# Mutating a minibinder against a UTRA domain-containing protein

The target is a UTRA domain-containing protein from Enterococcus innesii.

Target sequence: MSKKISFPVGERVYLVKRLRIINGKAMMSDTSYFKKSIVKGLNEKIIAGSIYDHIKQNLDFKIAASKSIMKVESAKDSDFKELALGKNNCVGILENAVYNDMGKLFEYTTIRYIPNEYALISFDQT

Starting binder: VFVDDDDDDRLSDLLRSLYERLRSSSSASSDGVYILYILVEASINDDGVDIRYEVYMSIRRIR

Predicted complex (target, then binder):
């Protein structure tokens, strides 16, 4: 029974979980799933650097599209465990699904933010 | 298939463990920017994500 993303049952994935701590406070955490059959060869060096540089330089597919959802939800138990929420009762969420040039979903990432750090900042030049 | 977050508790415990190591090793200099990393291999099940094994856990300072 699926609750969050559409990967087939039996799919092998790399799961990368990261927690960003700024001046002793955990401000955001992300959970990324990468299809192992597509994003091959992830290791500690690559996840500490740029996974996308690894894809572009070493793998023979192209990133074609992404779908992003931004939302706010009530904090769950793991959020209080992981993040410096203080008195906040909610988290900001960014969900991102990324597809290659064959139309295949190869990455699903959720990022959970303390509210003070949840912002979209864009700079557009024409 | 919709991936269940139930495995977050195990990963959250691992992150807490890493965080405690950070605090004990850098207590005099909690300033800065750190990223705690967990890499695991897993497979998708009917109920969510079945973690196969932990591959890597690390703490990095990036300022």
């Amino acid at each position: 029974m699926s609750k969050k993303i559409s990967f087939p049952v039996g799919e092998r994935v790399y799961l990368v979980k990261r927690l960003r701590i700024i001046n002793g406070k955990a401000m955001m955490s992300d959970t990324s799933y990468f299809k192992k059959s597509i994003v091959k060869g992830l290791n500690e060096k690559i996840i500490a650097g740029s996974i996308y540089d690894h894809i572009k330089q070493n793998l023979d597919f192209k990133i074609a599209a992404s779908k992003s959802i931004m939302k706010v939800e009530s904090a769950k138990d793991s959020d209080f465990k992981e993040l410096a929420l203080g008195k906040n009762n909610c988290v900001g969420i960014l969900e991102n699904a990324v597809y290659n040039d064959m139309g295949k979903l190869f990455e699903y990432t959720t990022i959970r933010y303390i509210p003070n750090e949840y912002a979209l900042i864009s700079f557009d030049q024409t | 298939v919709f991936v269940d977050d139930d495995d977050d508790d195990r990963l959250s415990d691992l992150l807490r463990s890493l965080y405690e190591r950070l605090r004990s090793s850098s207590s005099a200099s909690s300033d800065g920017v750190y990223i705690l990393y967990i890499l695991v291999e897993a497979s998708i099940n009917d109920d969510g994500v079945d973690i196969r094994y932990e591959v890597y856990m690390s703490i990095r300072r990036i300022r």

Every structure and outcome here is computed, and none is measured.

## Round 1: V1M/I35V/D47E

The binder's Val1 touches target Phe7 and Val9, its first-strand Ile35 lies against target Arg18 and Arg20, and its loop residue Asp47 has no lasting partner. The mutations are predicted to be neutral, so the starting design remains the parent. Met1 loses its contacts and Val35 keeps only Arg18, suggesting that the lost contacts matter little.

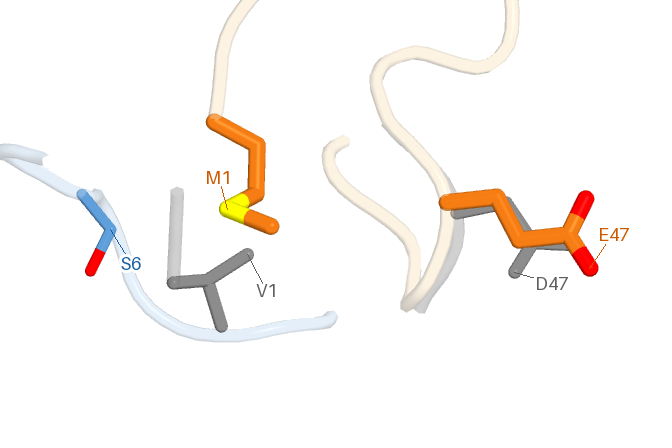
V1M and D47E near target Ser6, with old side chains gray, new ones orange and target residues blue. Only one of the repeated predictions is pictured each time, with dashes for its possible hydrogen bonds; the discussion ignores those that don't recur across predictions.

## Round 2: Y37K/I38F/E41L

Along the binder's first strand, Tyr37 touches target Arg18, Ile47 and Ala48, Ile38 pairs its backbone with target Lys17, and Glu41 forms a salt bridge with target Lys36. The modelled interaction gets weaker, and the parent stays. The variant cannot be placed reliably. Lysine beside Arg18 and removal of the bridging acid are both plausible causes.

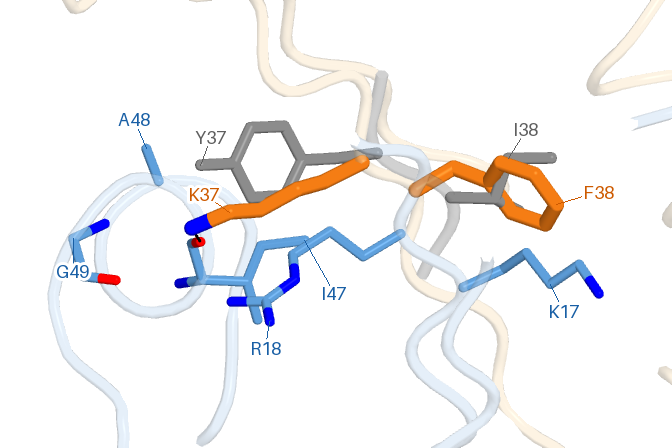
Y37K and I38F with target Lys17, Arg18, Ile47 and Ala48.

## Round 3: F2H/Y37D/V40A

Binder Phe2 rests along target residues Ser2 to Ile5, Tyr37 again faces target Arg18, and Val40 meets target Leu15 through both backbone and side chain. The set is predicted to be beneficial and becomes the parent. His2 has no stable partner, Ala40 keeps the backbone bond, and Asp37 forms a salt bridge with Arg18. That charge pairing may explain the gain, though it is not tested alone.

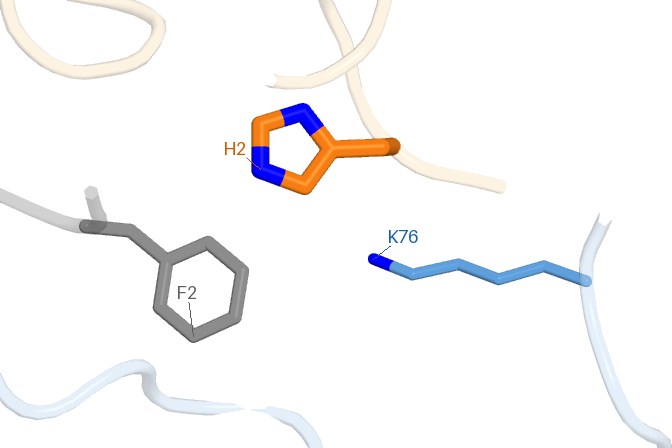
F2H and target Lys76, with the old binder overlaid on the new pose.

## Round 4: R16Q/V33M/Y34K

The binder's helical Arg16 sits near the like-charged target Lys81. Where its first strand begins, Val33 touches target Ile22 and Tyr34 pairs with the backbone of target Ile21. The modelled interaction gets much weaker, and the mutations are dropped. No trustworthy pose emerges, so a disturbed strand end is only a guess.

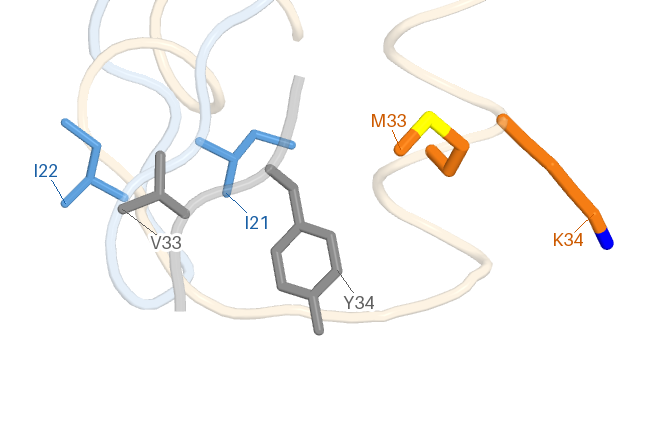
V33M and Y34K overlaid on the parent's pose, beside target Ile21 and Ile22.

## Round 5: A42F/I51L/R60I

Binder Ala42 bonds to the backbone of target Val13. On the binder's second strand, Ile51 grazes target Leu15 and Arg60 hydrogen-bonds to target Ala48. This combination is predicted to be very harmful and is discarded. Its placement is uncertain, but Ala42 may tolerate little substitution, or the Arg60 bond may be missed.

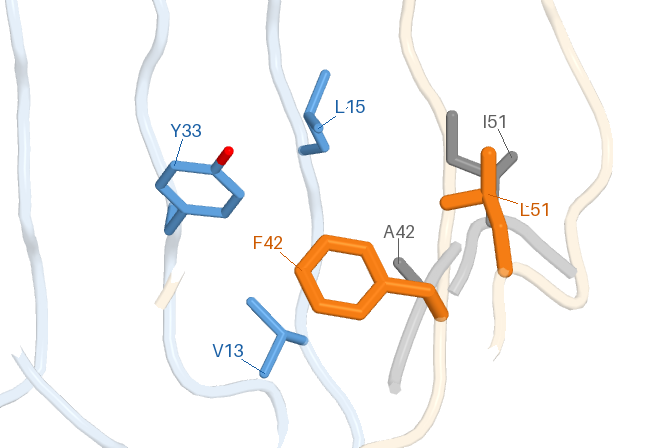
A42F and I51L with target Val13, Leu15 and Tyr33.

## Round 6: V3T/L22Y/I44V

Binder Val3 now has no regular partner, helical Leu22 just reaches target Ile21, and Ile44 nestles among target Phe7, Pro8, Val9, Glu11 and Val13. The modelled interaction gets stronger, giving a new parent. Tyr22 lies more fully against Ile21, Val44 keeps its predecessor's contacts, and binder Asn45 and Asp46 gain hydrogen bonds to the target's N-terminal segment. Better coverage of Ile21 or a better-seated loop could be responsible.

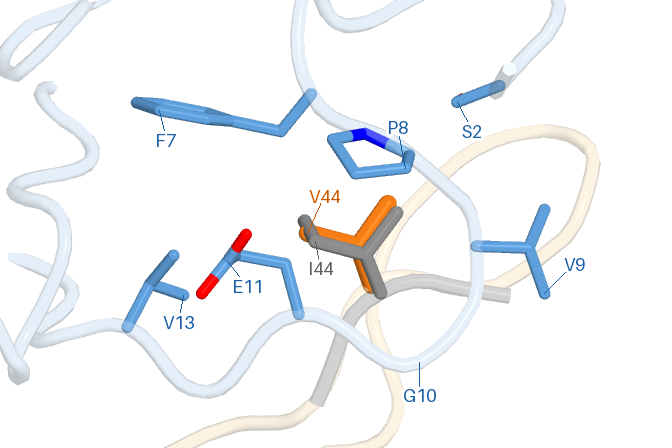
I44V among target Phe7, Pro8, Val9, Glu11 and Val13.

## Round 7: D46G/D47E/G48N

In the loop between the binder's strands, Asp46 bonds to target Ser2 and Lys3, Asp47 touches target Lys4, and Gly48 skims target Ser2 and Ile5. The predicted effect is neutral, leaving the parent in place. Gly46 gives up its bonds while Glu47 makes new ones to target Met1 and Lys3, perhaps an even trade.

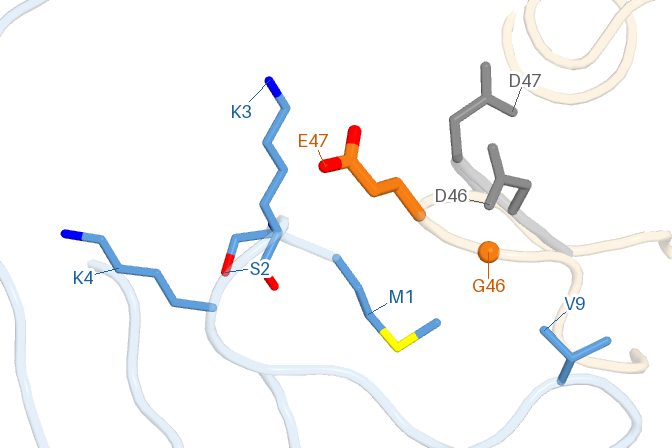
D46G and D47E beside target Met1, Ser2, Lys3 and Lys4.

## Round 8: L15A/G32M/R52K

The binder's helical Leu15 contacts target Lys17, Leu19 and Glu82, its Gly32 bonds to target Asn23, and its Arg52 lies against target Arg12. These mutations are predicted to be deleterious and are not kept. Ala15 reaches only Leu19, Met32 loses one hydrogen bond, and Lys52 hardly meets Arg12. Thinner packing under the helix probably contributes.

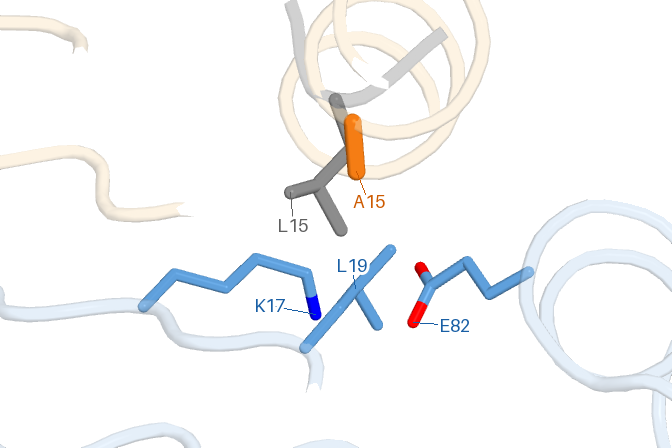
L15A with target Lys17, Leu19 and Glu82.

## Round 9: L11V/N45H/D47V

The binder's helical Leu11 covers target Leu15 and Lys17, while its Asn45 and Asp47 meet target Ser2 and Lys4, respectively. The swaps are predicted to be harmless but bring no gain, so the parent stands. Val11 retains only Lys17 and both loop contacts disappear, again suggesting a forgiving loop.

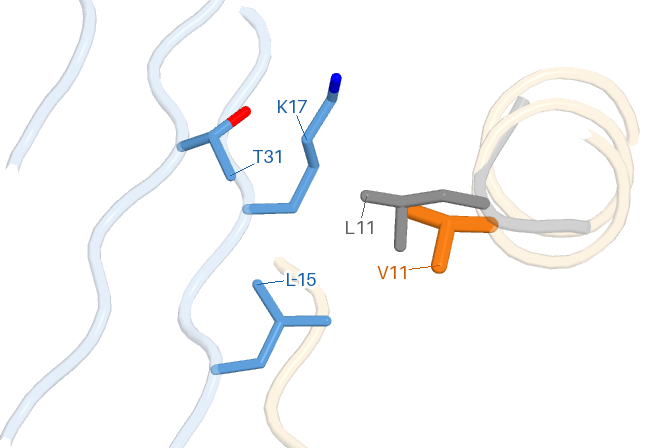
L11V with target Leu15, Lys17 and Thr31.

## Round 10: D31I/E41R/A42S

Binder Asp31 brushes target Asn23, Glu41 contacts target Tyr14 and Lys36, and Ala42 pairs with target Val13. A large weakening of the modelled interaction rules this variant out. No dependable pose is found. Arg41 would turn attraction to Lys36 into repulsion, and Ser42 would put a polar group beside Val13.

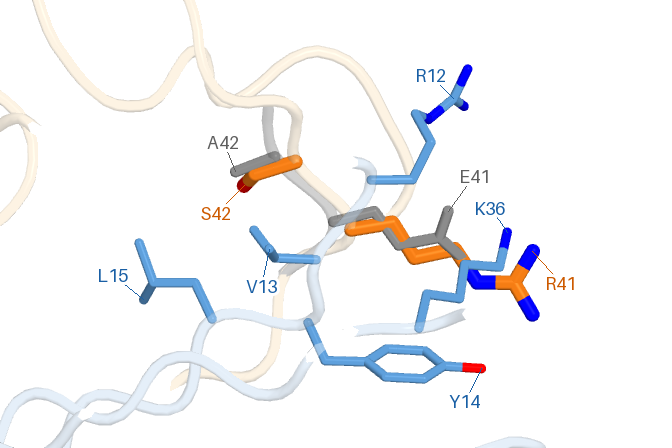
E41R and A42S with target Val13, Tyr14 and Lys36.

## Round 11: L11R/A40L/V49W

Binder Leu11 and Ala40 both touch target Leu15, with Leu11 also reaching target Lys17. Val49, on the binder's second strand, rests on target Tyr33. The trio is predicted to be strongly deleterious, and the parent is retained. Arg11 loses Lys17, Leu40 keeps its contacts, and Trp49 gains target Val13 and a hydrogen bond to Tyr33. Binder Val44 loses Val13, however, so the added bulk may displace its neighbors.

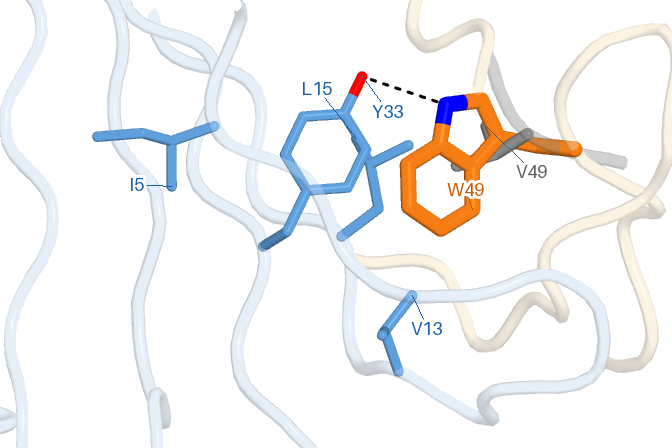
V49W with target Ile5, Val13, Leu15 and Tyr33.

## Round 12: V1L/S12L/I35D

Binder Val1 is now unengaged, helical Ser12 hydrogen-bonds to target Glu82, and Ile35 lies against target Arg18 and Arg20. The mutations are predicted to be helpful and carry forward. Leu1 stays free, Leu12 rests against target Lys81 and Glu82, and Asp35 forms a salt bridge with Arg20. A second acid facing the arginines likely helps, as may leucine against the lysine's hydrocarbon stem.

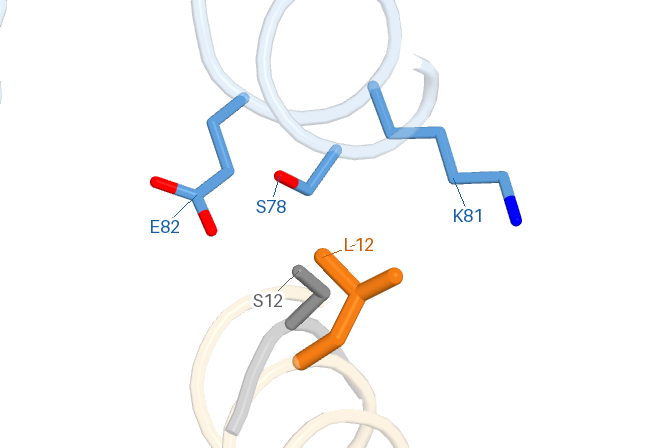
S12L with target Ser78, Lys81 and Glu82.

## Round 13: D31L/Y34E/R60M

Binder Asp31 lightly touches target Asn23, Tyr34 pairs with target Ile21, and Arg60 bonds to target Ala48. The modelled interaction becomes far weaker, so the parent is unchanged. The complex has no credible arrangement to inspect. Each position has appeared in an earlier severe loss, always alongside other mutations, so the cause stays unresolved.

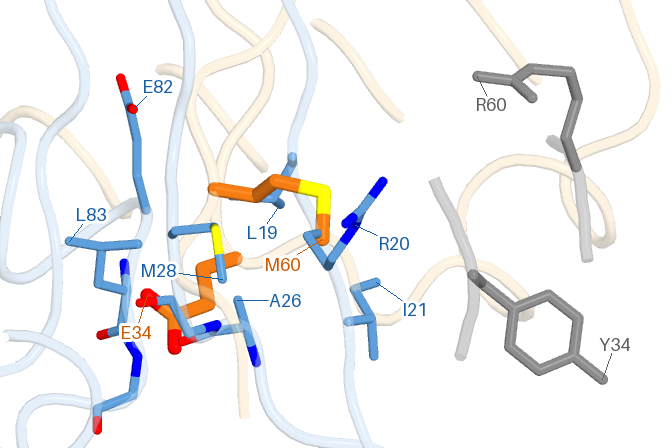
R60M and Y34E overlaid on the parent's pose, with target Leu19, Arg20 and Ile21.

## Round 14: G32T/L36W/A40K

Binder Gly32 bonds to target Asn23, Leu36 sits against target Leu19 and Ile21, and Ala40 meets target Leu15. The changes are predicted to be harmful and are set aside. Backbone bonds survive, but Trp36 trades Ile21 for target Lys17, and the binder's Leu11 and Leu15 switch partners. Larger strand residues may be pushing the helix aside.

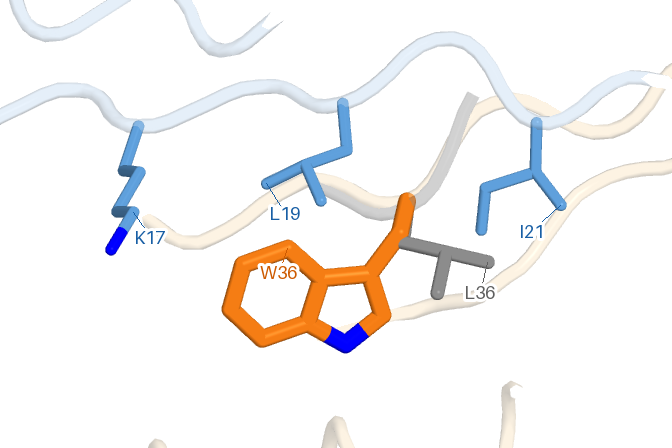
L36W with target Lys17, Leu19 and Ile21.

## Round 15: R10F/D37Y/D46A

The binder's helical Arg10 has no consistent contact, Asp37 pairs with target Arg18, and Asp46 bonds to target Ser2 and Lys3. Here the modelled interaction weakens, and the parent holds. Ala46 keeps the backbone bonds, while Tyr37 regains its original packing in place of the salt bridge. Although binder Asp35 picks up Arg18, this result and round 3 together suggest a preference for aspartate at 37.

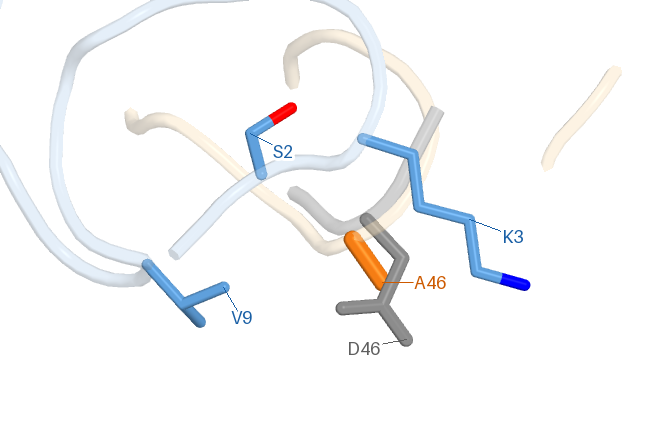
D46A with target Ser2, Lys3 and Val9.

## Round 16: Y56S

Tyr56, on the binder's second strand, leans on target Glu44. This single mutation is predicted to be beneficial and joins the parent. Ser56 still touches Glu44, so the contacts do not explain the gain.

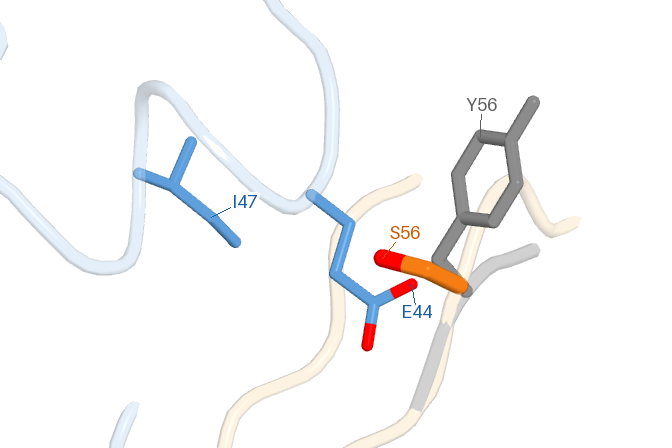
Y56S with target Glu44 and Ile47.

## Round 17: S30V/N45R/V55L

In the binder's loops, Ser30 and Asn45 hydrogen-bond to target Gly24 and Ser2, respectively, while second-strand Val55 has no fixed partner. The modelled interaction gets markedly weaker, and the variant is dropped. Arg45 keeps its bond and Leu55 reaches target Tyr14, but Val30 loses its bond and binder Tyr22 leaves target Ile21. That end of the interface may have loosened.

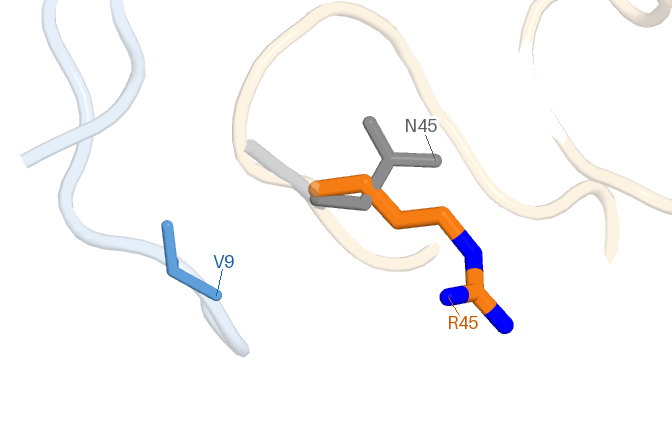
N45R beside target Val9.

## Round 18: Y22L/S43V/I62V

Binder Tyr22 covers target Ile21, first-strand Ser43 hydrogen-bonds to target Arg12, and Ile62 grazes target Arg20. The set is predicted to be deleterious and is not adopted. Leu22 still meets Ile21 and Val62 touches Arg20, but Val43 exchanges its hydrogen bond for contact with target Gly10. The missing hydroxyl or the smaller residue at 22 could account for the loss.

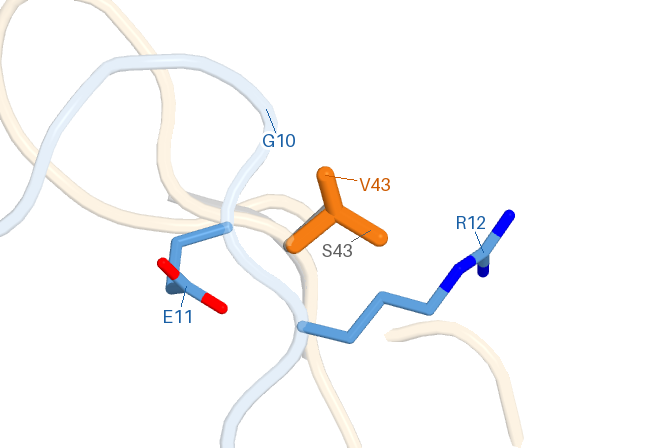
S43V with target Gly10, Glu11 and Arg12.

## The resulting design

The best design is the round 16 variant, which carries V1L/F2H/V3T/S12L/L22Y/I35D/Y37D/V40A/I44V/Y56S. Its modelled interaction is much stronger than the starting design's, and its interface is confidently predicted.

Final binder: LHTDDDDDDRLLDLLRSLYERYRSSSSASSDGVYDLDILAEASVNDDGVDIRYEVSMSIRRIR

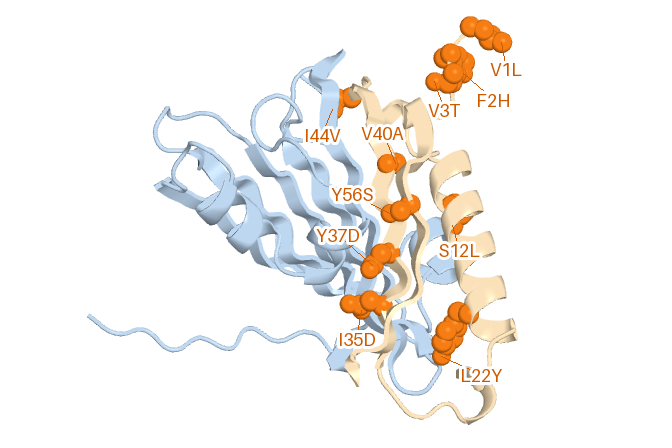
The final complex, with the target pale blue, the binder pale orange and side chains changed from the start as orange spheres.

## What this target wants from a binder

The predictions favor a binder strand, residues 34 to 44, whose backbone pairs with the target from Ile21 back to Gly10. Its preferred charges are negative: Asp35, Asp37 and Glu41 meet target Arg20, Arg18 and Lys36. Its packing positions suit modest nonpolar residues, namely Leu36, Ala40, Ala42 and Val44, while Ser43 supplies a hydrogen bond.

On the binder's helix, the favored designs have leucines at 11, 12 and 15 and tyrosine at 22, covering target Leu15, Leu19, Ile21 and the Lys81 region. The binder's first residues and the loop at 45 to 48 appear more tolerant.

The predictions argue against positive charge at binder positions 37 and 41, bulk at 36, 40, 42 and 49, and replacing binder Ser30, Gly32, Tyr34 or Arg60. These are tendencies drawn from grouped mutations, since only the preference for serine over tyrosine at 56 is tested alone.